User: What surface does the binder cover on this target, an outer membrane protein with a beta-barrel domain?
Target: MTKNKLFVLGVFAFCNTVFSQENAVVNYPQVKGYFAVLHPIVTVNRDETLYNFSDSYTVGFPTGINVLKNDRFGYSFEVVPFIKTVDGKDKVANVLFHPGLLFRYKHGFTFVSRLAFETGGRYGFTAVFNKVIVKSKDVSYFVATPLPVRFGNEHPPSIGVGIQFGATF
Starting minibinder: SIKRIIAILIDFIEKNIELNRKFIEAYRKASDKKGKREVLKSFFRENVRMTRETVDKVAEELA

Predicted starting complex, target first:
Amino acid sequence: MTKNKLFVLGVFAFCNTVFSQENAVVNYPQVKGYFAVLHPIVTVNRDETLYNFSDSYTVGFPTGINVLKNDRFGYSFEVVPFIKTVDGKDKVANVLFHPGLLFRYKHGFTFVSRLAFETGGRYGFTAVFNKVIVKSKDVSYFVATPLPVRFGNEHPPSIGVGIQFGATF
Amino acid sequence: SIKRIIAILIDFIEKNIELNRKFIEAYRKASDKKGKREVLKSFFRENVRMTRETVDKVAEELA
């Protein structure tokens, strides 16, 4: 009989502990980091279509910090070093500074509007469509499609498309 | 403060560039496919570590 009262009290205490943890409010702002691999695919301007894998190969490693203000909105600060391979020689060919705004939607979809400033002299903006594909306790994995629009550096205005795979932590 | 956050982000940019330089050097020096794969894994691990450190600094400044 005494065991039954202790068992009920123990269950009640356990439930209150778990329930208290489940009642924790998500506190904003939240700061998250991410790392990704970006494969440019094609870039188009009025004169030509440039494929990433024809004369040279470029890959980027987007690395960034997201400050999430609430469930709908945040800020993003991203750096993308691009590594270019020409004739077997690799170098940091271009570094992109990519600050942006996060518009957060249901089901892990985020639209990202970014300004672009490149060490190679190009500038502009990038629309990014980001989708969380795997969600775990401490890490989320995502796929994204950036659509860079670029101007300057004595080249015609261009629009491109790439694919991006990464993790947020 | 905003000034401190900007300084943290500048430091993040500089560290990111240096990490990529070291990655390229190590990748070129690796002699076989297994070695190149290990260099890539190390690069990913170091990127995550550096970024998490920066996240912590920014979060502390916003607290």

Reply: The site is a stretch of neighbouring beta strands and nearby loops, and the binder is a pair of helices. Every structure here is computed, and each gain, loss or tie is likewise an estimate rather than a measurement. Each variant is compared with the parent sequence, the best design so far, and its substitutions are kept only if it does better.

User: The start has no reliable placement on the target, so its contacts are unknown. What do I13W in helix 1 and N47W and A59F in helix 2 do?

Reply: The variant comes out behind in the prediction. Three added aromatic side chains leave the placement uncertain, so no contacts explain the loss.

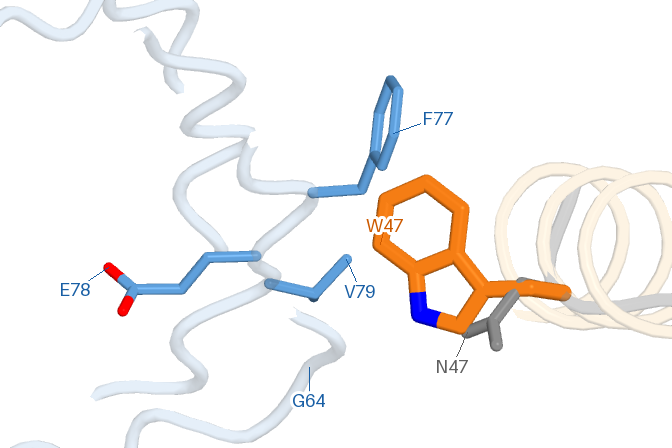
Binder N47W near target G64, F77, E78 and V79, with the old side chain gray, the new one orange and target residues blue. Each close-up shows one of several predicted models, with close polar atoms joined by dashes; the text follows the consensus of the predictions, so the two can differ.

User: What about I17E in helix 1, with T54I and V55E in helix 2, again without known contacts?

Reply: They are predicted to be harmless, but bring no gain. With neither design reliably placed, the tie says little about these positions.

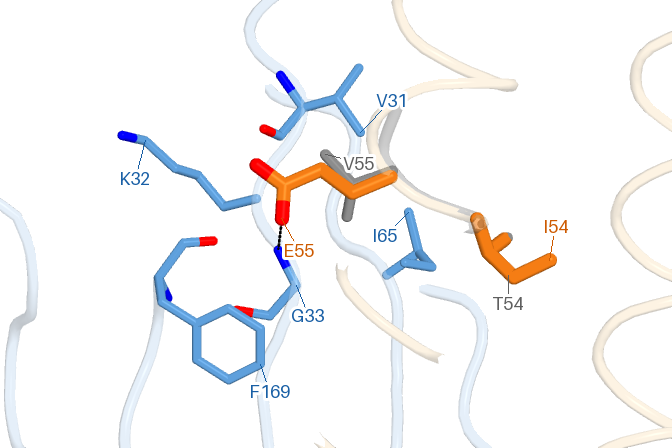
Binder V55E and T54I near target V31, I65 and F169.

User: And F12I and R28H in helix 1, plus R52Q in helix 2, on the same unplaced parent?

Reply: This variant is inferior by the score. Its position also remains unsettled, leaving no structural explanation.

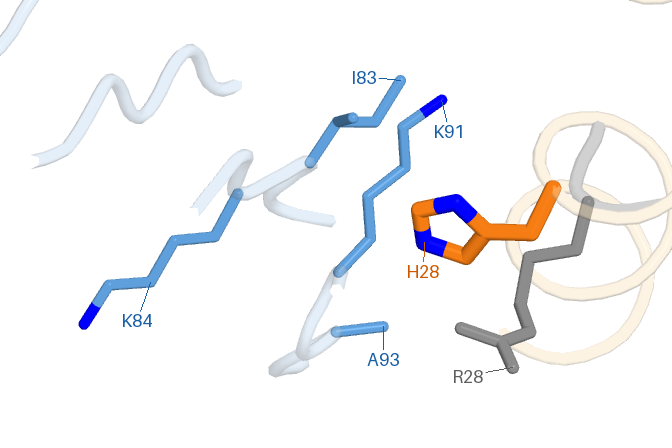
Binder R28H near target I83, K84, K91 and A93.

User: How do I2L and N20A fare, both in helix 1 and without established contacts?

Reply: The pair is predicted to be helpful and gives the new parent sequence. The binder now has a credible placement, with A20 against target P81 and L2 making no lasting contact. A small, helix-friendly alanine plausibly suits the nonpolar proline ring better than asparagine, though neither substitution is tested alone.

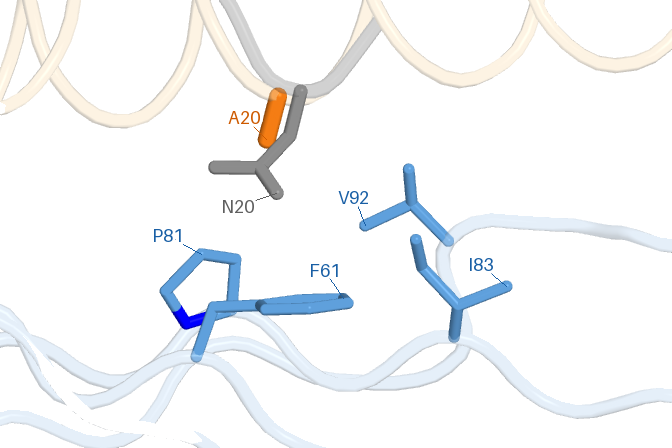
Binder N20A with target F61, P81, I83 and V92.

User: Late in helix 2, V58 rests on target V31 and L62 on target V67. What follows from V58N and L62M?

Reply: The variant falls far behind in the prediction and loses its defined placement. A polar amide against valine is the likelier culprit, but the methionine may contribute.

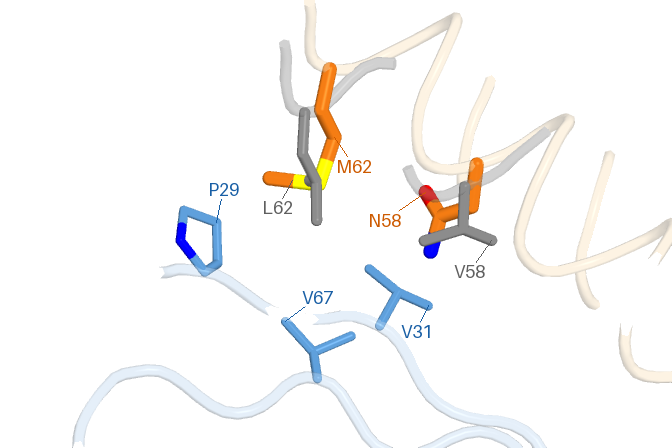
Binder L62M and V58N near target P29, V31 and V67.

User: Binder N16 hydrogen-bonds to target T63 and lies against V79 and P81. Binder R21 grazes target V92, and T54 meets target I65. What about N16S, R21E and T54S?

Reply: The result is far superior by the score and becomes the parent sequence. All three new residues only brush their old partners, and the hydrogen bond is gone. Smaller side chains may let the helices settle better, but the contacts do not explain so large a gain.

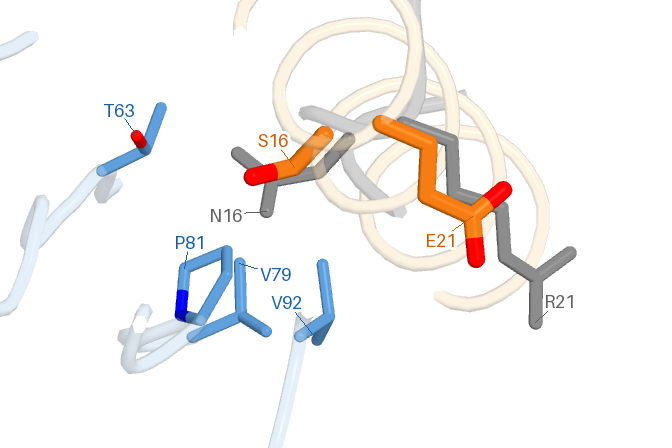
Binder N16S and R21E with target T63, V79, P81 and V92.

User: Consider E21Y, R28Q and F43L. E21 and R28 skim target V92 and D90 respectively, while F43, in helix 2, presses on target F35 and F61.

Reply: These are predicted to be very harmful. Y21 leans on target V92 and Q28 hydrogen-bonds to the backbone of target D90, but L43 keeps only F61, and binder F44 loses target V37. Removing a ring from between two target phenylalanines may outweigh the new contacts.

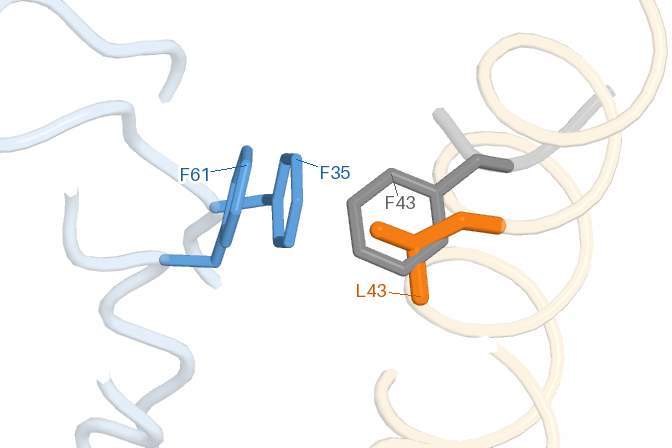
Binder F43L with target F35 and F61.

User: In helix 2, N47 contacts target F35, V48 target F169, and V58 target V31 and I65. What do N47T, V48Y and V58I give?

Reply: This variant comes out ahead in the prediction and takes over as the parent sequence. All three keep their partners, and T47 adds target T63. Elsewhere, binder I17, A20 and F23 gain target V79, V95 and F61 respectively, while binder I13, I24 and F44 lose target V79, V92 and V37. More nonpolar surface along helix 2 probably suits these strands, though the credit cannot be divided.

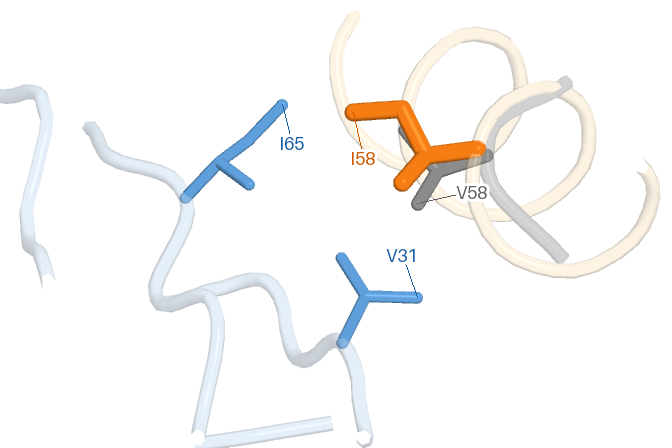
Binder V58I with target V31 and I65.

User: What about L9K, E14Y and F43R? L9 sits against target F19, I65 and F77, E14 against target V8, and F43 against target F35, F61 and P81.

Reply: The variant is far inferior by the score and has no dependable placement. Two positive charges replace hydrophobic side chains in greasy surroundings, where shedding their water is probably costly.

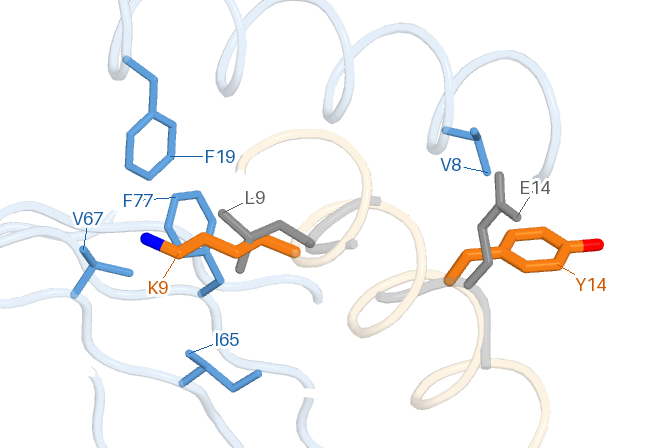
Binder L9K and E14Y near target V8, F19, I65 and F77.

User: Suppose L9I comes with I24V and V55Q. I24 touches target P81, I83 and A93, and V55 touches target V31 and I65.

Reply: The prediction is about level, so the parent sequence stays. I9 retains only target F77, and V24 loses target I83. Q55 trades I65 for target K32 and F169 and hydrogen-bonds to the backbones of target V31 and F169, which binder R52 now also rests on. Those gains may offset the thinner packing in helix 1.

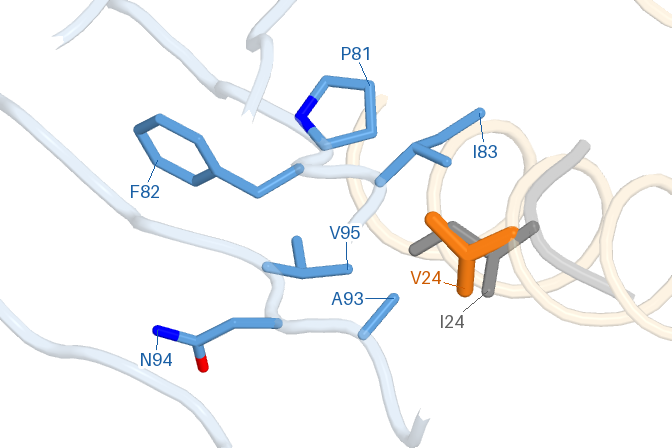
Binder I24V with target P81, I83, A93 and V95.

User: And L9M with L40F? L9 has the same three partners, and L40, in helix 2, contacts target F61.

Reply: The pair is predicted to be harmless, without improving anything. M9 keeps target I65 and F77, and F40 keeps target F61, although binder F44 loses it. Both positions seem to tolerate another hydrophobic side chain.

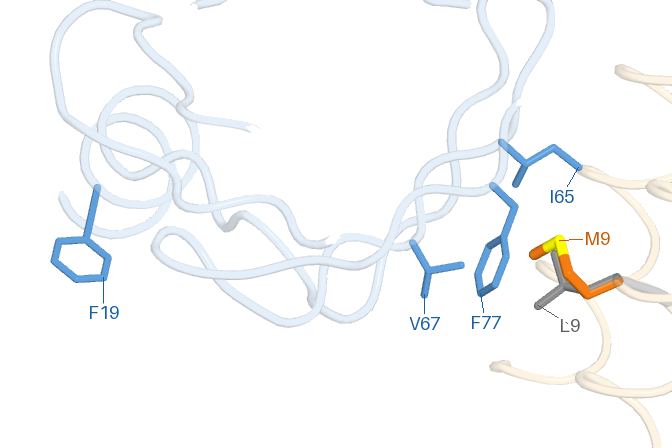
Binder L9M with target F19, I65, V67 and F77.

User: Binder K36 forms a salt bridge with target D90, while binder I10 and R52 lightly touch target F12 and F169 respectively. What do I10V, K36E and R52K do?

Reply: They come out far behind in the prediction. V10 has no persistent contact, E36 pairs with target K91 instead, and K52 lies on F169. The reversed charge may sit poorly near D90, but with one salt bridge replacing another, the size of the loss is unexplained.

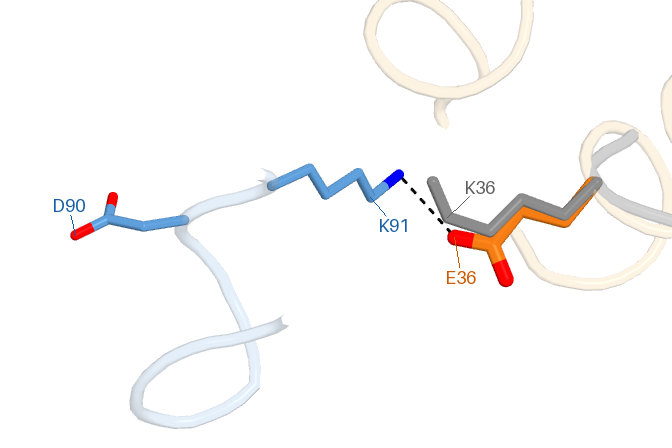
Binder K36E with target D90 and K91.

User: What about Y27F and V55F? Y27, in helix 1, meets target I83 and D90, and V55 meets target V31 and I65.

Reply: The pair is predicted to be strongly harmful, and the placement becomes uncertain. Since flexible glutamine is tolerated at 55, a rigid ring may be too bulky there. Losing the tyrosine hydroxyl near D90 could also matter.

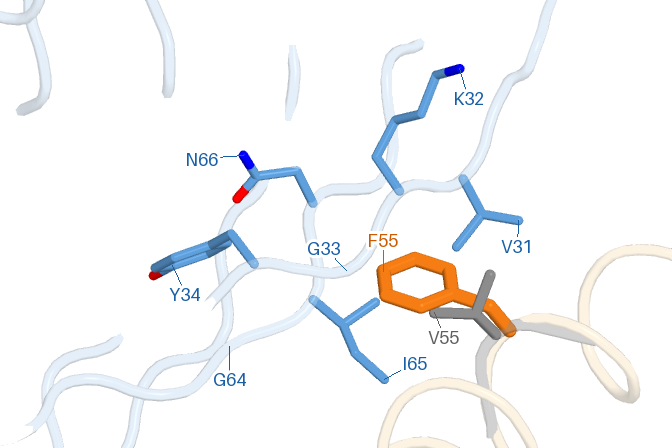
Binder V55F near target V31, G33, G64 and I65.

User: S16 now rests on target V79, K36 pairs with target D90, and F44 contacts target F35 and F61. How do S16N, K36Y and F44Y fare?

Reply: The variant is inferior by the score, despite added contacts. N16 reaches target T63 as well as V79. Y36 hydrogen-bonds to target K91, which binder Y27 also meets, and Y44 adds a hydrogen bond to the backbone of target A36. Losing the salt bridge or restoring bulk at 16 may cost more than these provide.

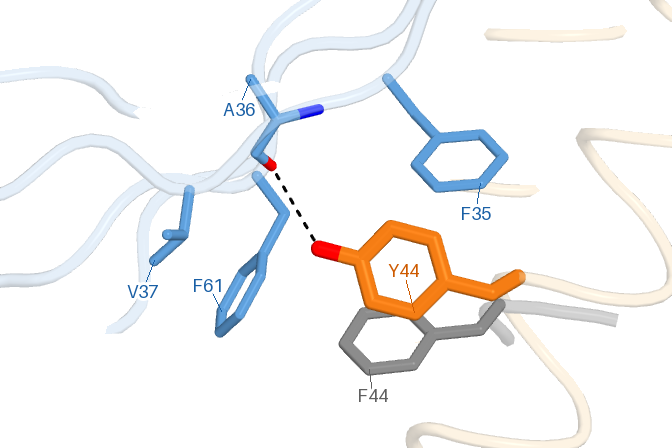
Binder F44Y with target F35, A36, V37 and F61.

User: Binder F12 covers target G64 and I65, and F44 has the same two partners. What happens with F12I and F44V?

Reply: The variant comes out behind in the prediction. I12 keeps only I65, V44 hardly reaches F35, and the binder shifts. Its I13, I24 and T51 gain target V79, D90 and G33, while its S16 and I17 lose V79 and A20 loses V95. Short, branched side chains probably leave gaps, especially over a glycine, which offers a ring room to lie flat.

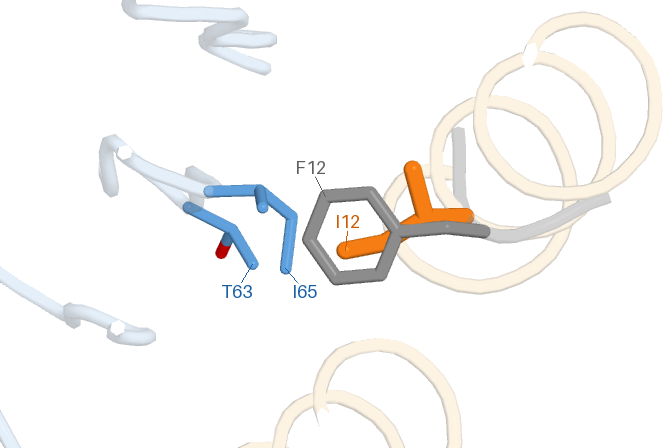
Binder F12I with target T63 and I65.

User: And K36P with R52T, at the salt bridge to target D90 and the glancing contact with target F169?

Reply: These are predicted to be harmful. P36 has no stable partner, and T52 still only brushes F169. The lost charge pair is a plausible cause, and proline may also disturb helix 2.

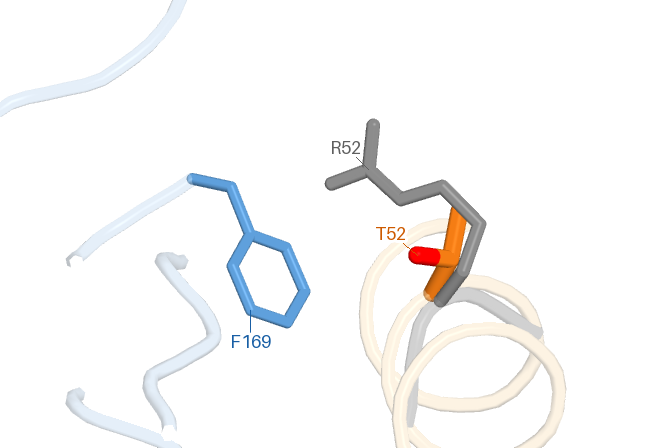
Binder R52T with target F169.

User: In helix 1, I10 grazes target F12, A20 sits on target P81 and V95, and E21 skims V95. What about I10V, A20P and E21F?

Reply: The variant is inferior by the score. V10 loses its contact, P20 keeps only P81, and F21 meets target V92. Binder I13, I24 and T51 gain target V79, D90 and G33, but binder I17 loses V79 and F23 loses target F61 and P81. A mid-helix proline lacks a backbone hydrogen-bond donor and may distort this face.

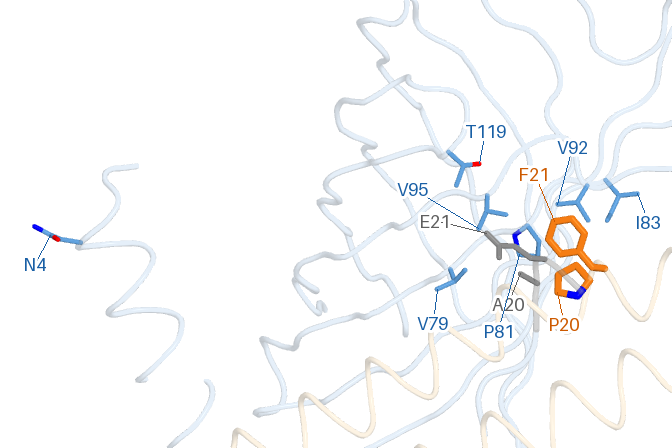
Binder A20P and E21F with target P81, V92 and V95.

User: I6, early in helix 1, just reaches target C15 and N16, and F44 contacts target F35 and F61. What do I6V and F44M give?

Reply: The pair comes out ahead in the prediction and is kept. V6 makes no regular contact, and M44 holds F35 alone. Binder F43 loses target F61, while binder T47 turns its packing against target T63 into a hydrogen bond. Methionine may combine reach that valine lacks with flexibility that the rings lack, though I6V could share the credit.

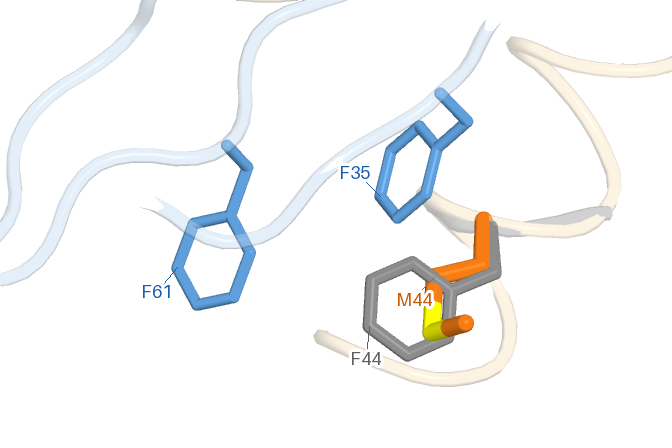
Binder F44M with target F35 and F61.

User: Which design is best overall?

Reply: That last variant, which is far superior to the start by the score and has a confidently predicted interface. It carries I2L, I6V, N16S, N20A, R21E, F44M, N47T, V48Y, T54S and V58I.
Final sequence: SLKRIVAILIDFIEKSIELAEKFIEAYRKASDKKGKREVLKSFMRETYRMTRESVDKIAEELA

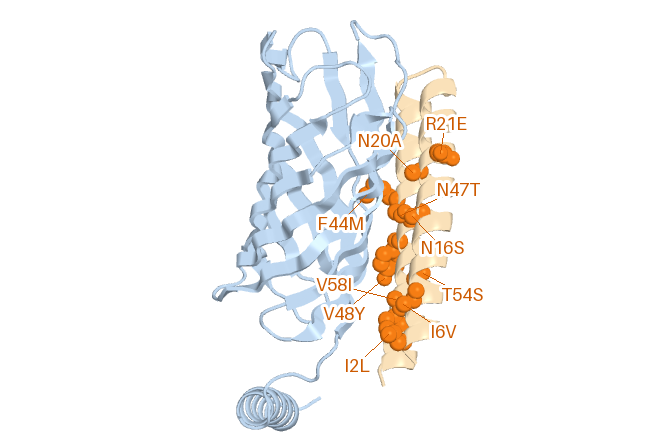
The whole final complex, with the target pale blue, the binder pale orange and side chains that differ from the start as orange spheres.

User: What does this target want from a binder?

Reply: The predictions favor two largely hydrophobic helical faces, with the caveat that substitutions always come in groups. On helix 1, they favor a nonpolar residue at 9 against target I65 and F77, phenylalanine at 12 over target G64, and small residues at 16 and 20 facing target V79 and P81. Binder I13, I17, F23, I24 and Y27 extend this face from target F77 to I83.

On helix 2, they favor phenylalanine at 43 and methionine at 44 on target F35, a hydrophobic residue at 40 on target F61, and tyrosine at 48 on target F169. Aliphatic side chains at 55, 58 and 62 cover target V31, though glutamine is tolerated at 55. The favored polar links are binder K36 to target D90 and binder T47 to target T63.

The predictions argue against positive charges at 9 and 43, asparagine at 58, phenylalanine at 55, prolines in the helices, and replacing binder F12, K36 or F43. Extra hydrogen bonds alone do not ensure a better prediction.